# Fitting a nanobody to a helix-and-loop surface

An arginine on one of the target's helices makes a distinctive landmark, with a hydrogen bond to the starting nanobody's backbone. It belongs to glutamine amidotransferase-like class 1 domain-containing protein 1 from Eucarida, and our sequence may cover just one domain. Every structure and binding effect here is inferred by computation, not observed in an experiment.

The target: MAKQSCLIVLSASSLGVSAPSFLQCYKLTQSAFNIEIATPEAAAAVFIDKDDQSTRWLNDIAAKKLLEPHSLSDIQGSQYSCVVIPHSPGASEDLATCEALGNILSQCLAEKKPVCAIGLGVCALLSAVKGNPQQWVFRDIALTGSSLAEVTATSYFASLPLIPGDAILDRAGIFSTGAPTSIHIVVNAGVVTGQNPQSTLSAVQNMILLANQRQSKSK

The starting nanobody: QVQLVESGGGSVQAGGSLRLSCAASGSISKLYGMGWFRQAPGKEREGVAALIVKIGLTYYANSVKGRFTVSLDNAKNTVYLQMNSLKPEDTALYYCAAASKPIRYGILPEDFDYWGQGTQVTVSA

Co-folded model of the target and the binder:
Amino acid sequence: MAKQSCLIVLSASSLGVSAPSFLQCYKLTQSAFNIEIATPEAAAAVFIDKDDQSTRWLNDIAAKKLLEPHSLSDIQGSQYSCVVIPHSPGASEDLATCEALGNILSQCLAEKKPVCAIGLGVCALLSAVKGNPQQWVFRDIALTGSSLAEVTATSYFASLPLIPGDAILDRAGIFSTGAPTSIHIVVNAGVVTGQNPQSTLSAVQNMILLANQRQSKSK
Amino acid sequence: QVQLVESGGGSVQAGGSLRLSCAASGSISKLYGMGWFRQAPGKEREGVAALIVKIGLTYYANSVKGRFTVSLDNAKNTVYLQMNSLKPEDTALYYCAAASKPIRYGILPEDFDYWGQGTQVTVSA
Repeated sequence: MAKQSCLIVLSASSLGVSAPSFLQCYKLTQSAFNIEIATPEAAAAVFIDKDDQSTRWLNDIAAKKLLEPHSLSDIQGSQYSCVVIPHSPGASEDLATCEALGNILSQCLAEKKPVCAIGLGVCALLSAVKGNPQQWVFRDIALTGSSLAEVTATSYFASLPLIPGDAILDRAGIFSTGAPTSIHIVVNAGVVTGQNPQSTLSAVQNMILLANQRQSKSK
Repeated sequence: QVQLVESGGGSVQAGGSLRLSCAASGSISKLYGMGWFRQAPGKEREGVAALIVKIGLTYYANSVKGRFTVSLDNAKNTVYLQMNSLKPEDTALYYCAAASKPIRYGILPEDFDYWGQGTQVTVSA
């Protein structure tokens, strides 16, 4: 039986992608899925928050040509069993307004395929509109993401075009957070969100469980 | 090469309502954002409301949140500012603005590269 594919979506914005969050998402999913990476227009991701472990890992997968992204405009959600969006401040800029990503996410939700997003990566879910907030496909789904307290504590807060809680509540969505840095995930209607990088493990493990349950029930 | 023309300004008593319109030349679907700014005499221009065109997300200054609504009609290439429960402090020259690149949280004038001529709103006590 061929291994199913997991799409990891990365921002290409200079605001960046959390290297530790991406590393965790990749390592947790690679044993169960074939990993494919995509960005807007296949532009290279910019990684932030790098430590020694994530730096060595990024160099290793780049040398193996596993970090080369597909363009989001060249792929369709039907190709994947799940989508994962690591913590990334950049997602608030380029993924939140990426029509191609919105189409992929809308298709995944319609096909009941798990979608997982972490921290500021949750901003990417905002893309799934038809040019009207009333048509936002995640409107009735409970979500979490970076809290205002966590965002205002960052060095990049002044550069962010949007705040996930404000954006979700503005379109009458459902948003919750726990205390800053606490592990907090929300699982609702096949969508798994994590508040912060500390929540990545729990969020991705729950997504994998949902994907496995779906695969078991497809026959 | 976007041109913006505001209309709908005028005088109203406190507690009243006005709707400002901003007609844009060309397709506004190619813009990142559109917004409204205001400038009272002797004060700096300040952001009032903005939206991200592609996803319809709206931002508001704290002083107008709950009272003002920004909206977009793609068919008419027109952005609106519905102003309810007006106060004398809302008296200002109101400008429509558009951005071709991402705008930051906080509705900052330096993020906008196209501007209208302004329309006067006067709110009497």

Numbering runs sequentially along each chain, without an antibody scheme. The nanobody's CDR2 loop reaches that arginine, target R171, and nearby residues, while CDR3 meets target E93 and the stretch from S159 to D166. A script picks the swaps, and each trial modifies the best design so far, called the working design.

## Trial 1: K54->H

With K54->H in CDR2, the nanobody is predicted to bind far more loosely than the working design. The lysine only grazes target T97 and V129, yet the histidine variant has no reliable pose. A short, rigid ring may be a poor substitute for a long, flexible, positively charged chain.

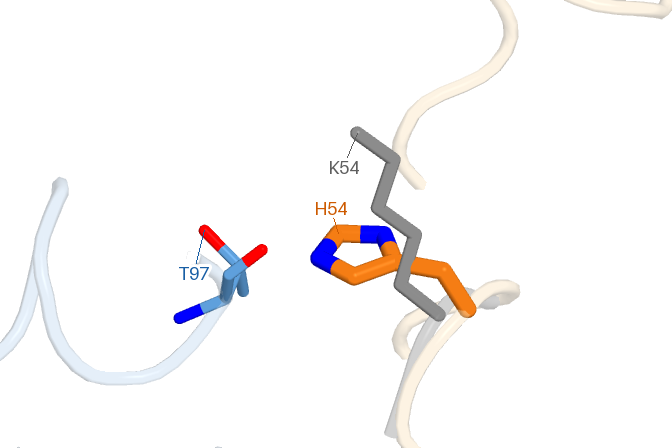
K54->H near target T97, laid onto the earlier pose, with the old side chain gray, the new one orange and target residues blue. Here and below, any dashes link polar atoms that lie close in one sampled model; the text goes by what most predictions agree on, which may be fewer bonds.

## Trial 2: Y32->H/Y105->T

The effect of Y32->H/Y105->T on predicted binding is a large reduction, and the pose becomes uncertain. Before the swaps, Y32 in CDR1 brushes target T97 and P161. Y105 in CDR3 does more: it lies against target I163, hydrogen-bonds to D166 and pairs backbones with L160. Threonine probably cannot fill the ring's space, though either swap could be responsible.

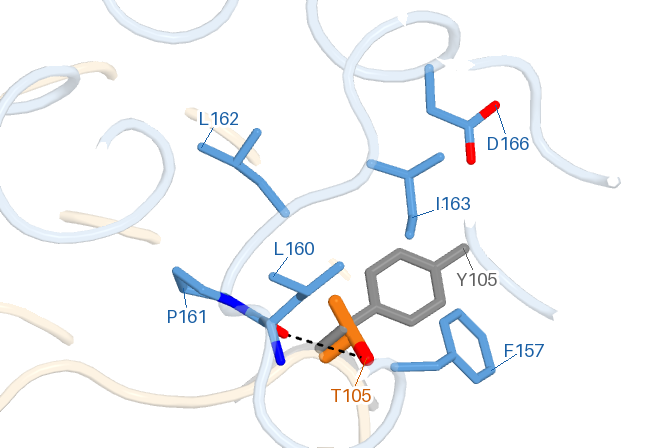
Y105->T with target F157, L160 to I163, and D166.

## Trial 3: L57->I

Variant L57->I, in CDR2, is predicted to enhance affinity. Leucine rests on target L162 and A167, whereas isoleucine rests on A167 and R171. The side chain stays hydrophobic but branches closer to the backbone, which may fit this helix better. I57 joins the working design.

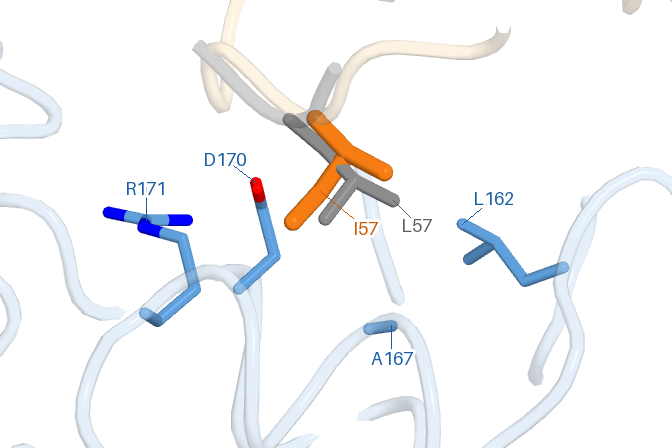
L57->I with target L162, A167, D170 and R171.

## Trial 4: I57->T

For I57->T, predicted affinity falls sharply. No dependable pose remains to replace the packing on target A167 and R171. Threonine branches as isoleucine does but is smaller and polar, so branching alone seems insufficient.

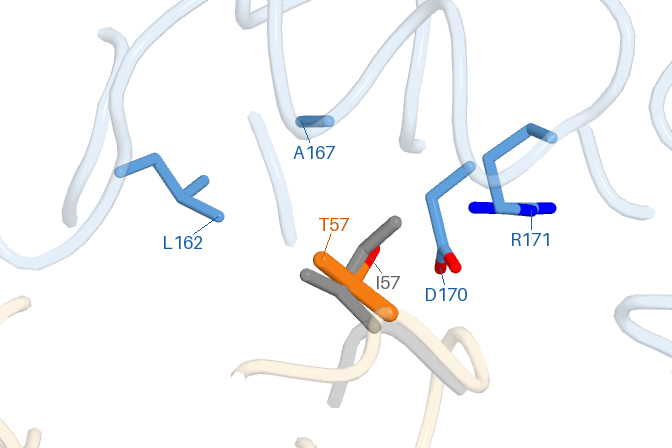
I57->T with target L162, A167, D170 and R171.

## Trial 5: I57->N/I103->A

Next comes I57->N/I103->A, modelled as a far looser binder with no settled pose. Asparagine puts a polar amide where isoleucine meets target A167 and R171, and alanine trims a CDR3 residue that only skims target P161. The result echoes threonine at 57, although the swaps cannot be separated.

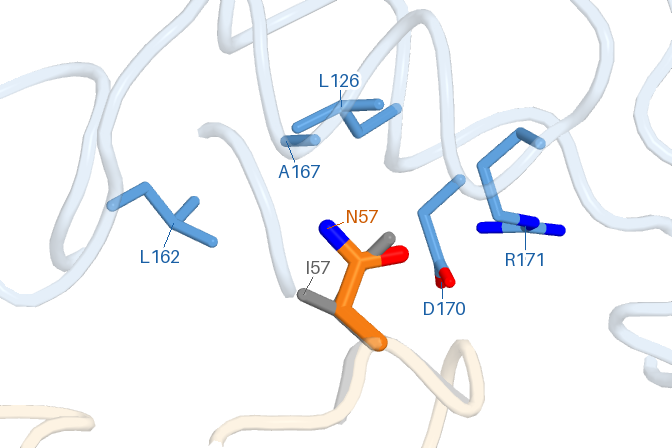
I57->N laid onto the earlier pose, with target L126, L162, A167, D170 and R171.

## Trial 6: Y32->D/I55->M

Judged against the working design, Y32->D/I55->M greatly reduces computed binding and leaves the pose unresolved. I55 in CDR2 nestles among target A96, T97, L126 and V129, with its backbone hydrogen-bonded to R171. Flexible methionine may fill that spot poorly. Aspartate at 32 could also be repelled by target E93, which the tyrosine lightly touches.

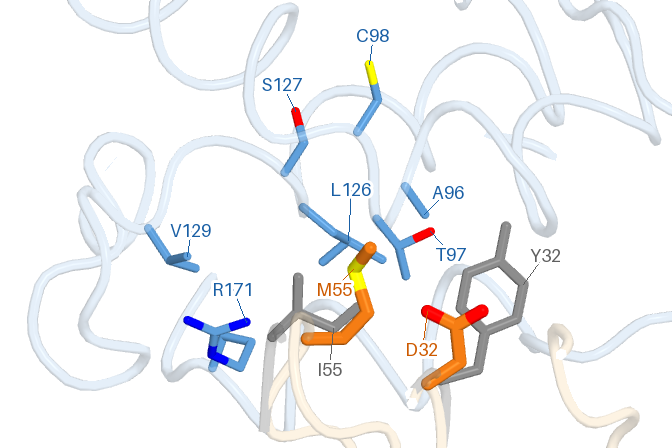
I55->M/Y32->D laid onto the earlier pose, with target residues including A96, T97, L126 and R171.

## Trial 7: I55->L

Variant I55->L is predicted to lower affinity steeply, with no trustworthy pose. Leucine has the same atoms as isoleucine, differently branched. The patch formed by target A96, T97, L126 and V129 therefore appears to select for shape as well as hydrophobicity.

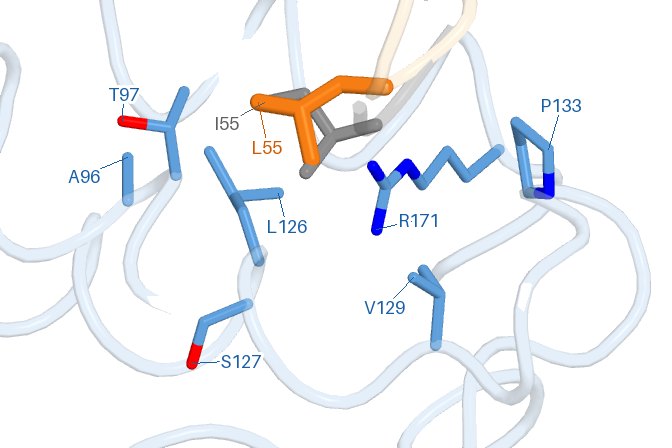
I55->L with target residues including A96, T97, L126, V129 and R171.

## Trial 8: V53->L/K54->R/T58->H

For V53->L/K54->R/T58->H, all in CDR2, predicted affinity rises. Where lysine made only glancing contact, R54 hydrogen-bonds to the backbone of target T97 and S127 and lies against T97 and E99. Its guanidinium group is well suited to backbone carbonyls and a nearby acid.

T58 by now only brushes target D170, but H58 packs against it and hydrogen-bonds to it through side chain and backbone. Position 53 has no lasting target contact either way. Elsewhere, binder I55 loses its packing on target A96, and binder I57 on target R171. R54 and H58 are plausible contributors, but neither is tested alone. All three swaps carry forward.

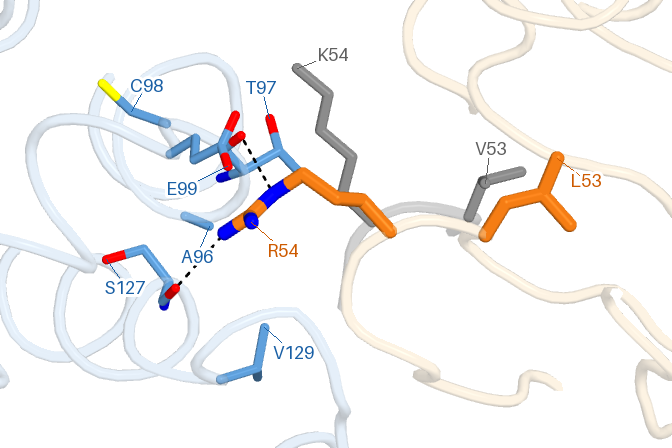
K54->R/V53->L with target A96 to E99, S127 and V129.

## Trial 9: G33->A/L53->V

With G33->A/L53->V, the model gives a tighter binder than the working design. Neither position holds a steady target contact before or after, so direct contacts do not explain it. Alanine might stiffen CDR1, or the restored valine might settle CDR2. Binder I57 regains target R171, while binder Y59 loses its packing on target L162. Both swaps are kept.

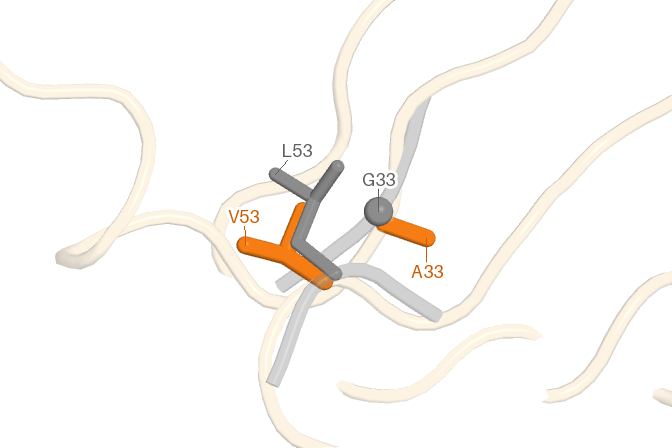
G33->A/L53->V, with no target residue close enough to draw.

## Trial 10: Y32->G/I57->E

The effect of Y32->G/I57->E is a severe drop in predicted binding, without a credible pose. Glycine removes the ring that grazes target E93, T97 and P161. Glutamate replaces the isoleucine packed on target L162, A167 and R171, bringing negative charge near target D166 and D170. Either could be costly.

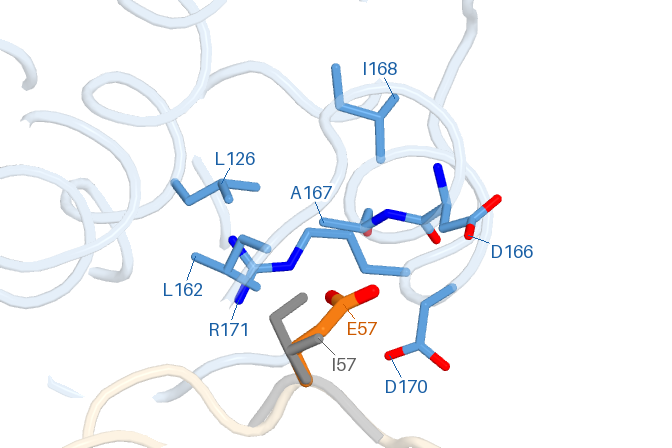
I57->E laid onto the earlier pose, with target residues including L162, D166, A167, D170 and R171.

## Trial 11: I55->M/G56->M/R104->L

Variant I55->M/G56->M/R104->L is computed to lower affinity heavily, and its placement is uncertain. It alters the isoleucine packed on target T97, L126 and V129, and the CDR3 arginine resting on target S159. It also adds bulk at a CDR2 glycine that skims target P133, D170 and R171. Crowding is plausible, but no single swap can be blamed.

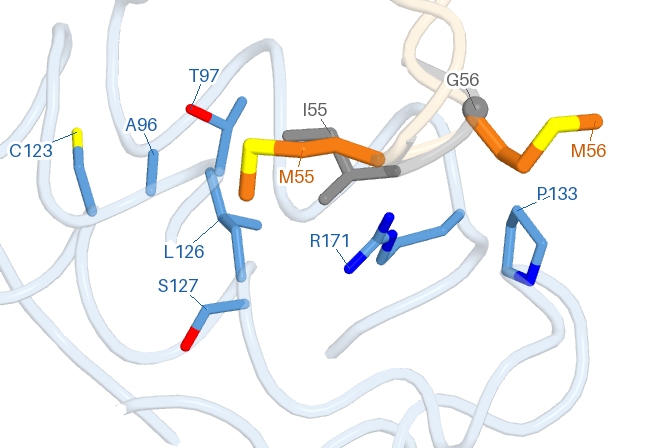
I55->M/G56->M laid onto the earlier pose, with target residues including T97, L126, P133 and R171.

## Trial 12: Y32->L

For Y32->L, expected affinity falls a long way. Tyrosine touches target E93, T97 and P161 only lightly, and leucine makes no stable contact. Such faint contacts hardly explain so large a loss, so the ring may also support the nanobody's own loops.

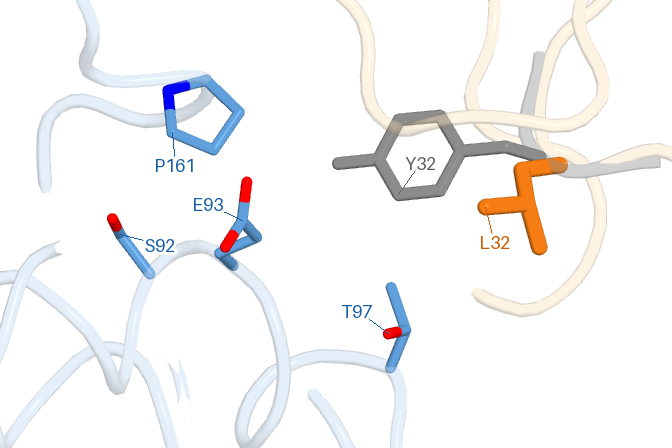
Y32->L with target S92, E93, T97 and P161.

## Trial 13: Y105->F

With Y105->F, the nanobody is predicted to bind about as tightly as the working design. Dropping the hydroxyl forfeits the hydrogen bond to target D166. The ring now packs against target F157, A158, L160 and I163, and the backbone pairing with L160 survives. Binder Y59 also regains target L162. Added packing may offset the lost bond, and the working design keeps its tyrosine.

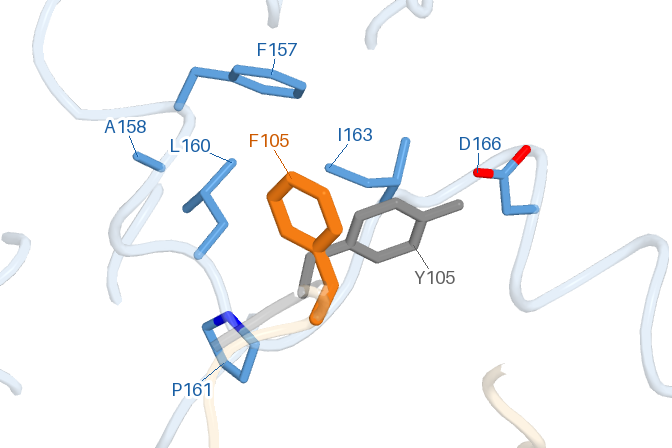
Y105->F with target F157, A158, L160, P161, I163 and D166.

## Trial 14: I55->T/Y105->L

Against the working design, I55->T/Y105->L markedly reduces modelled binding, and no convincing pose emerges. Threonine brings a hydroxyl to the packing site at target T97, L126 and V129. Leucine removes the flat ring lying against target I163 and D166. Both may spoil the fit, but their shares are unknown.

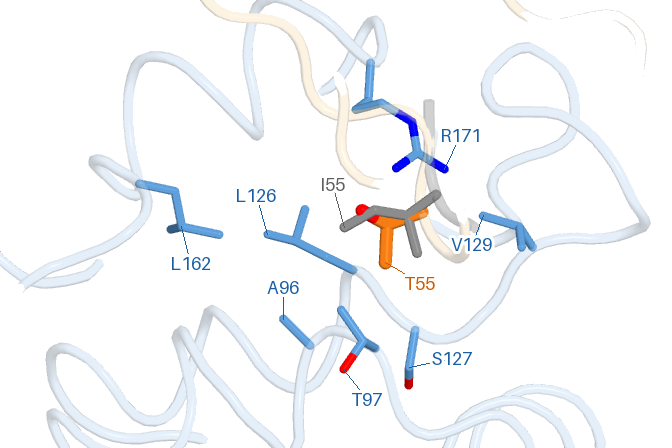
I55->T with target residues including A96, T97, L126, V129 and R171.

## Trial 15: Y59->N/Y105->F

Variant Y59->N/Y105->F is predicted to enhance affinity. F105 again sits against target F157, A158, L160 and I163. In CDR2, Y59 hydrogen-bonded to the backbone of target P161, whereas N59 only brushes that residue. Since Y105->F alone is about neutral, the gain points to N59, at least alongside F105, although its contacts do not explain why. Both swaps are kept.

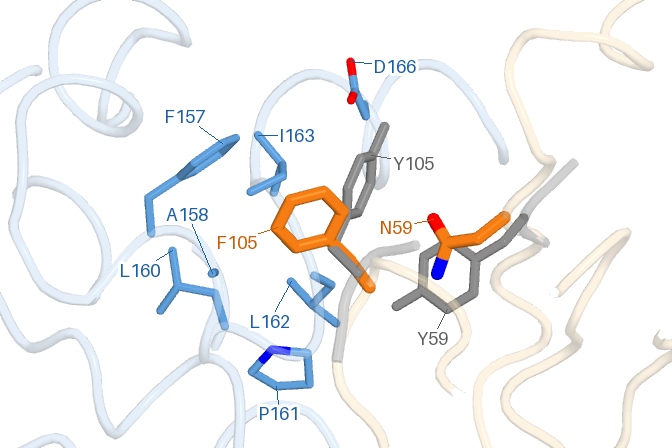
Y105->F/Y59->N with target F157, A158, L160 to I163, and D166.

## What the target wants

The best design carries G33->A/K54->R/L57->I/T58->H/Y59->N/Y105->F. It is predicted to bind far better than the start, with a confidently modelled interface.

Its sequence: QVQLVESGGGSVQAGGSLRLSCAASGSISKLYAMGWFRQAPGKEREGVAALIVRIGIHNYANSVKGRFTVSLDNAKNTVYLQMNSLKPEDTALYYCAAASKPIRFGILPEDFDYWGQGTQVTVSA

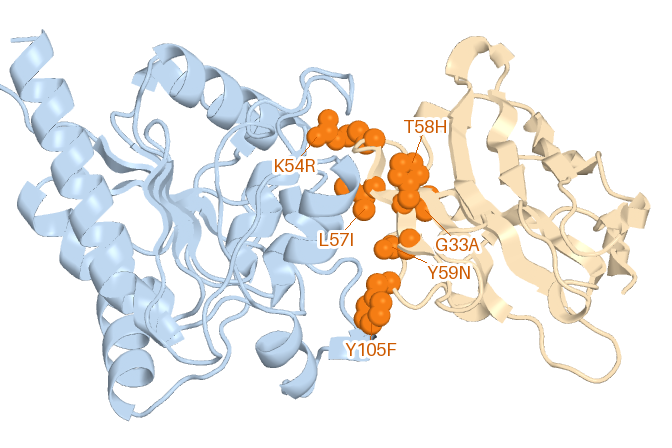
The final complex, with the target pale blue, the binder pale orange and side chains that differ from the start as orange spheres.

The predictions favor an interface built largely on CDR2. Isoleucine at 55 fits target A96, T97, L126 and V129, and isoleucine at 57 covers target A167 and R171. Flanking them, binder R54 reaches the target backbone at T97 and S127, and binder H58 engages target D170, though these two were only tested together.

In CDR3, the predictions favor an aromatic ring at 105, with or without a hydroxyl, and its backbone paired with target L160. Binder P102 and R104 add packing on target E93 and S159, respectively. Away from the main contacts, the best design keeps Y32 and carries A33, V53 and N59.

The clearest things to avoid are histidine at 54, leucine at 32 or 55, and threonine at 57, each predicted to be very costly alone. Other polar residues at 57, methionine or threonine at 55, and nonaromatic residues at 105 also look unfavorable, but that evidence comes only from combined swaps.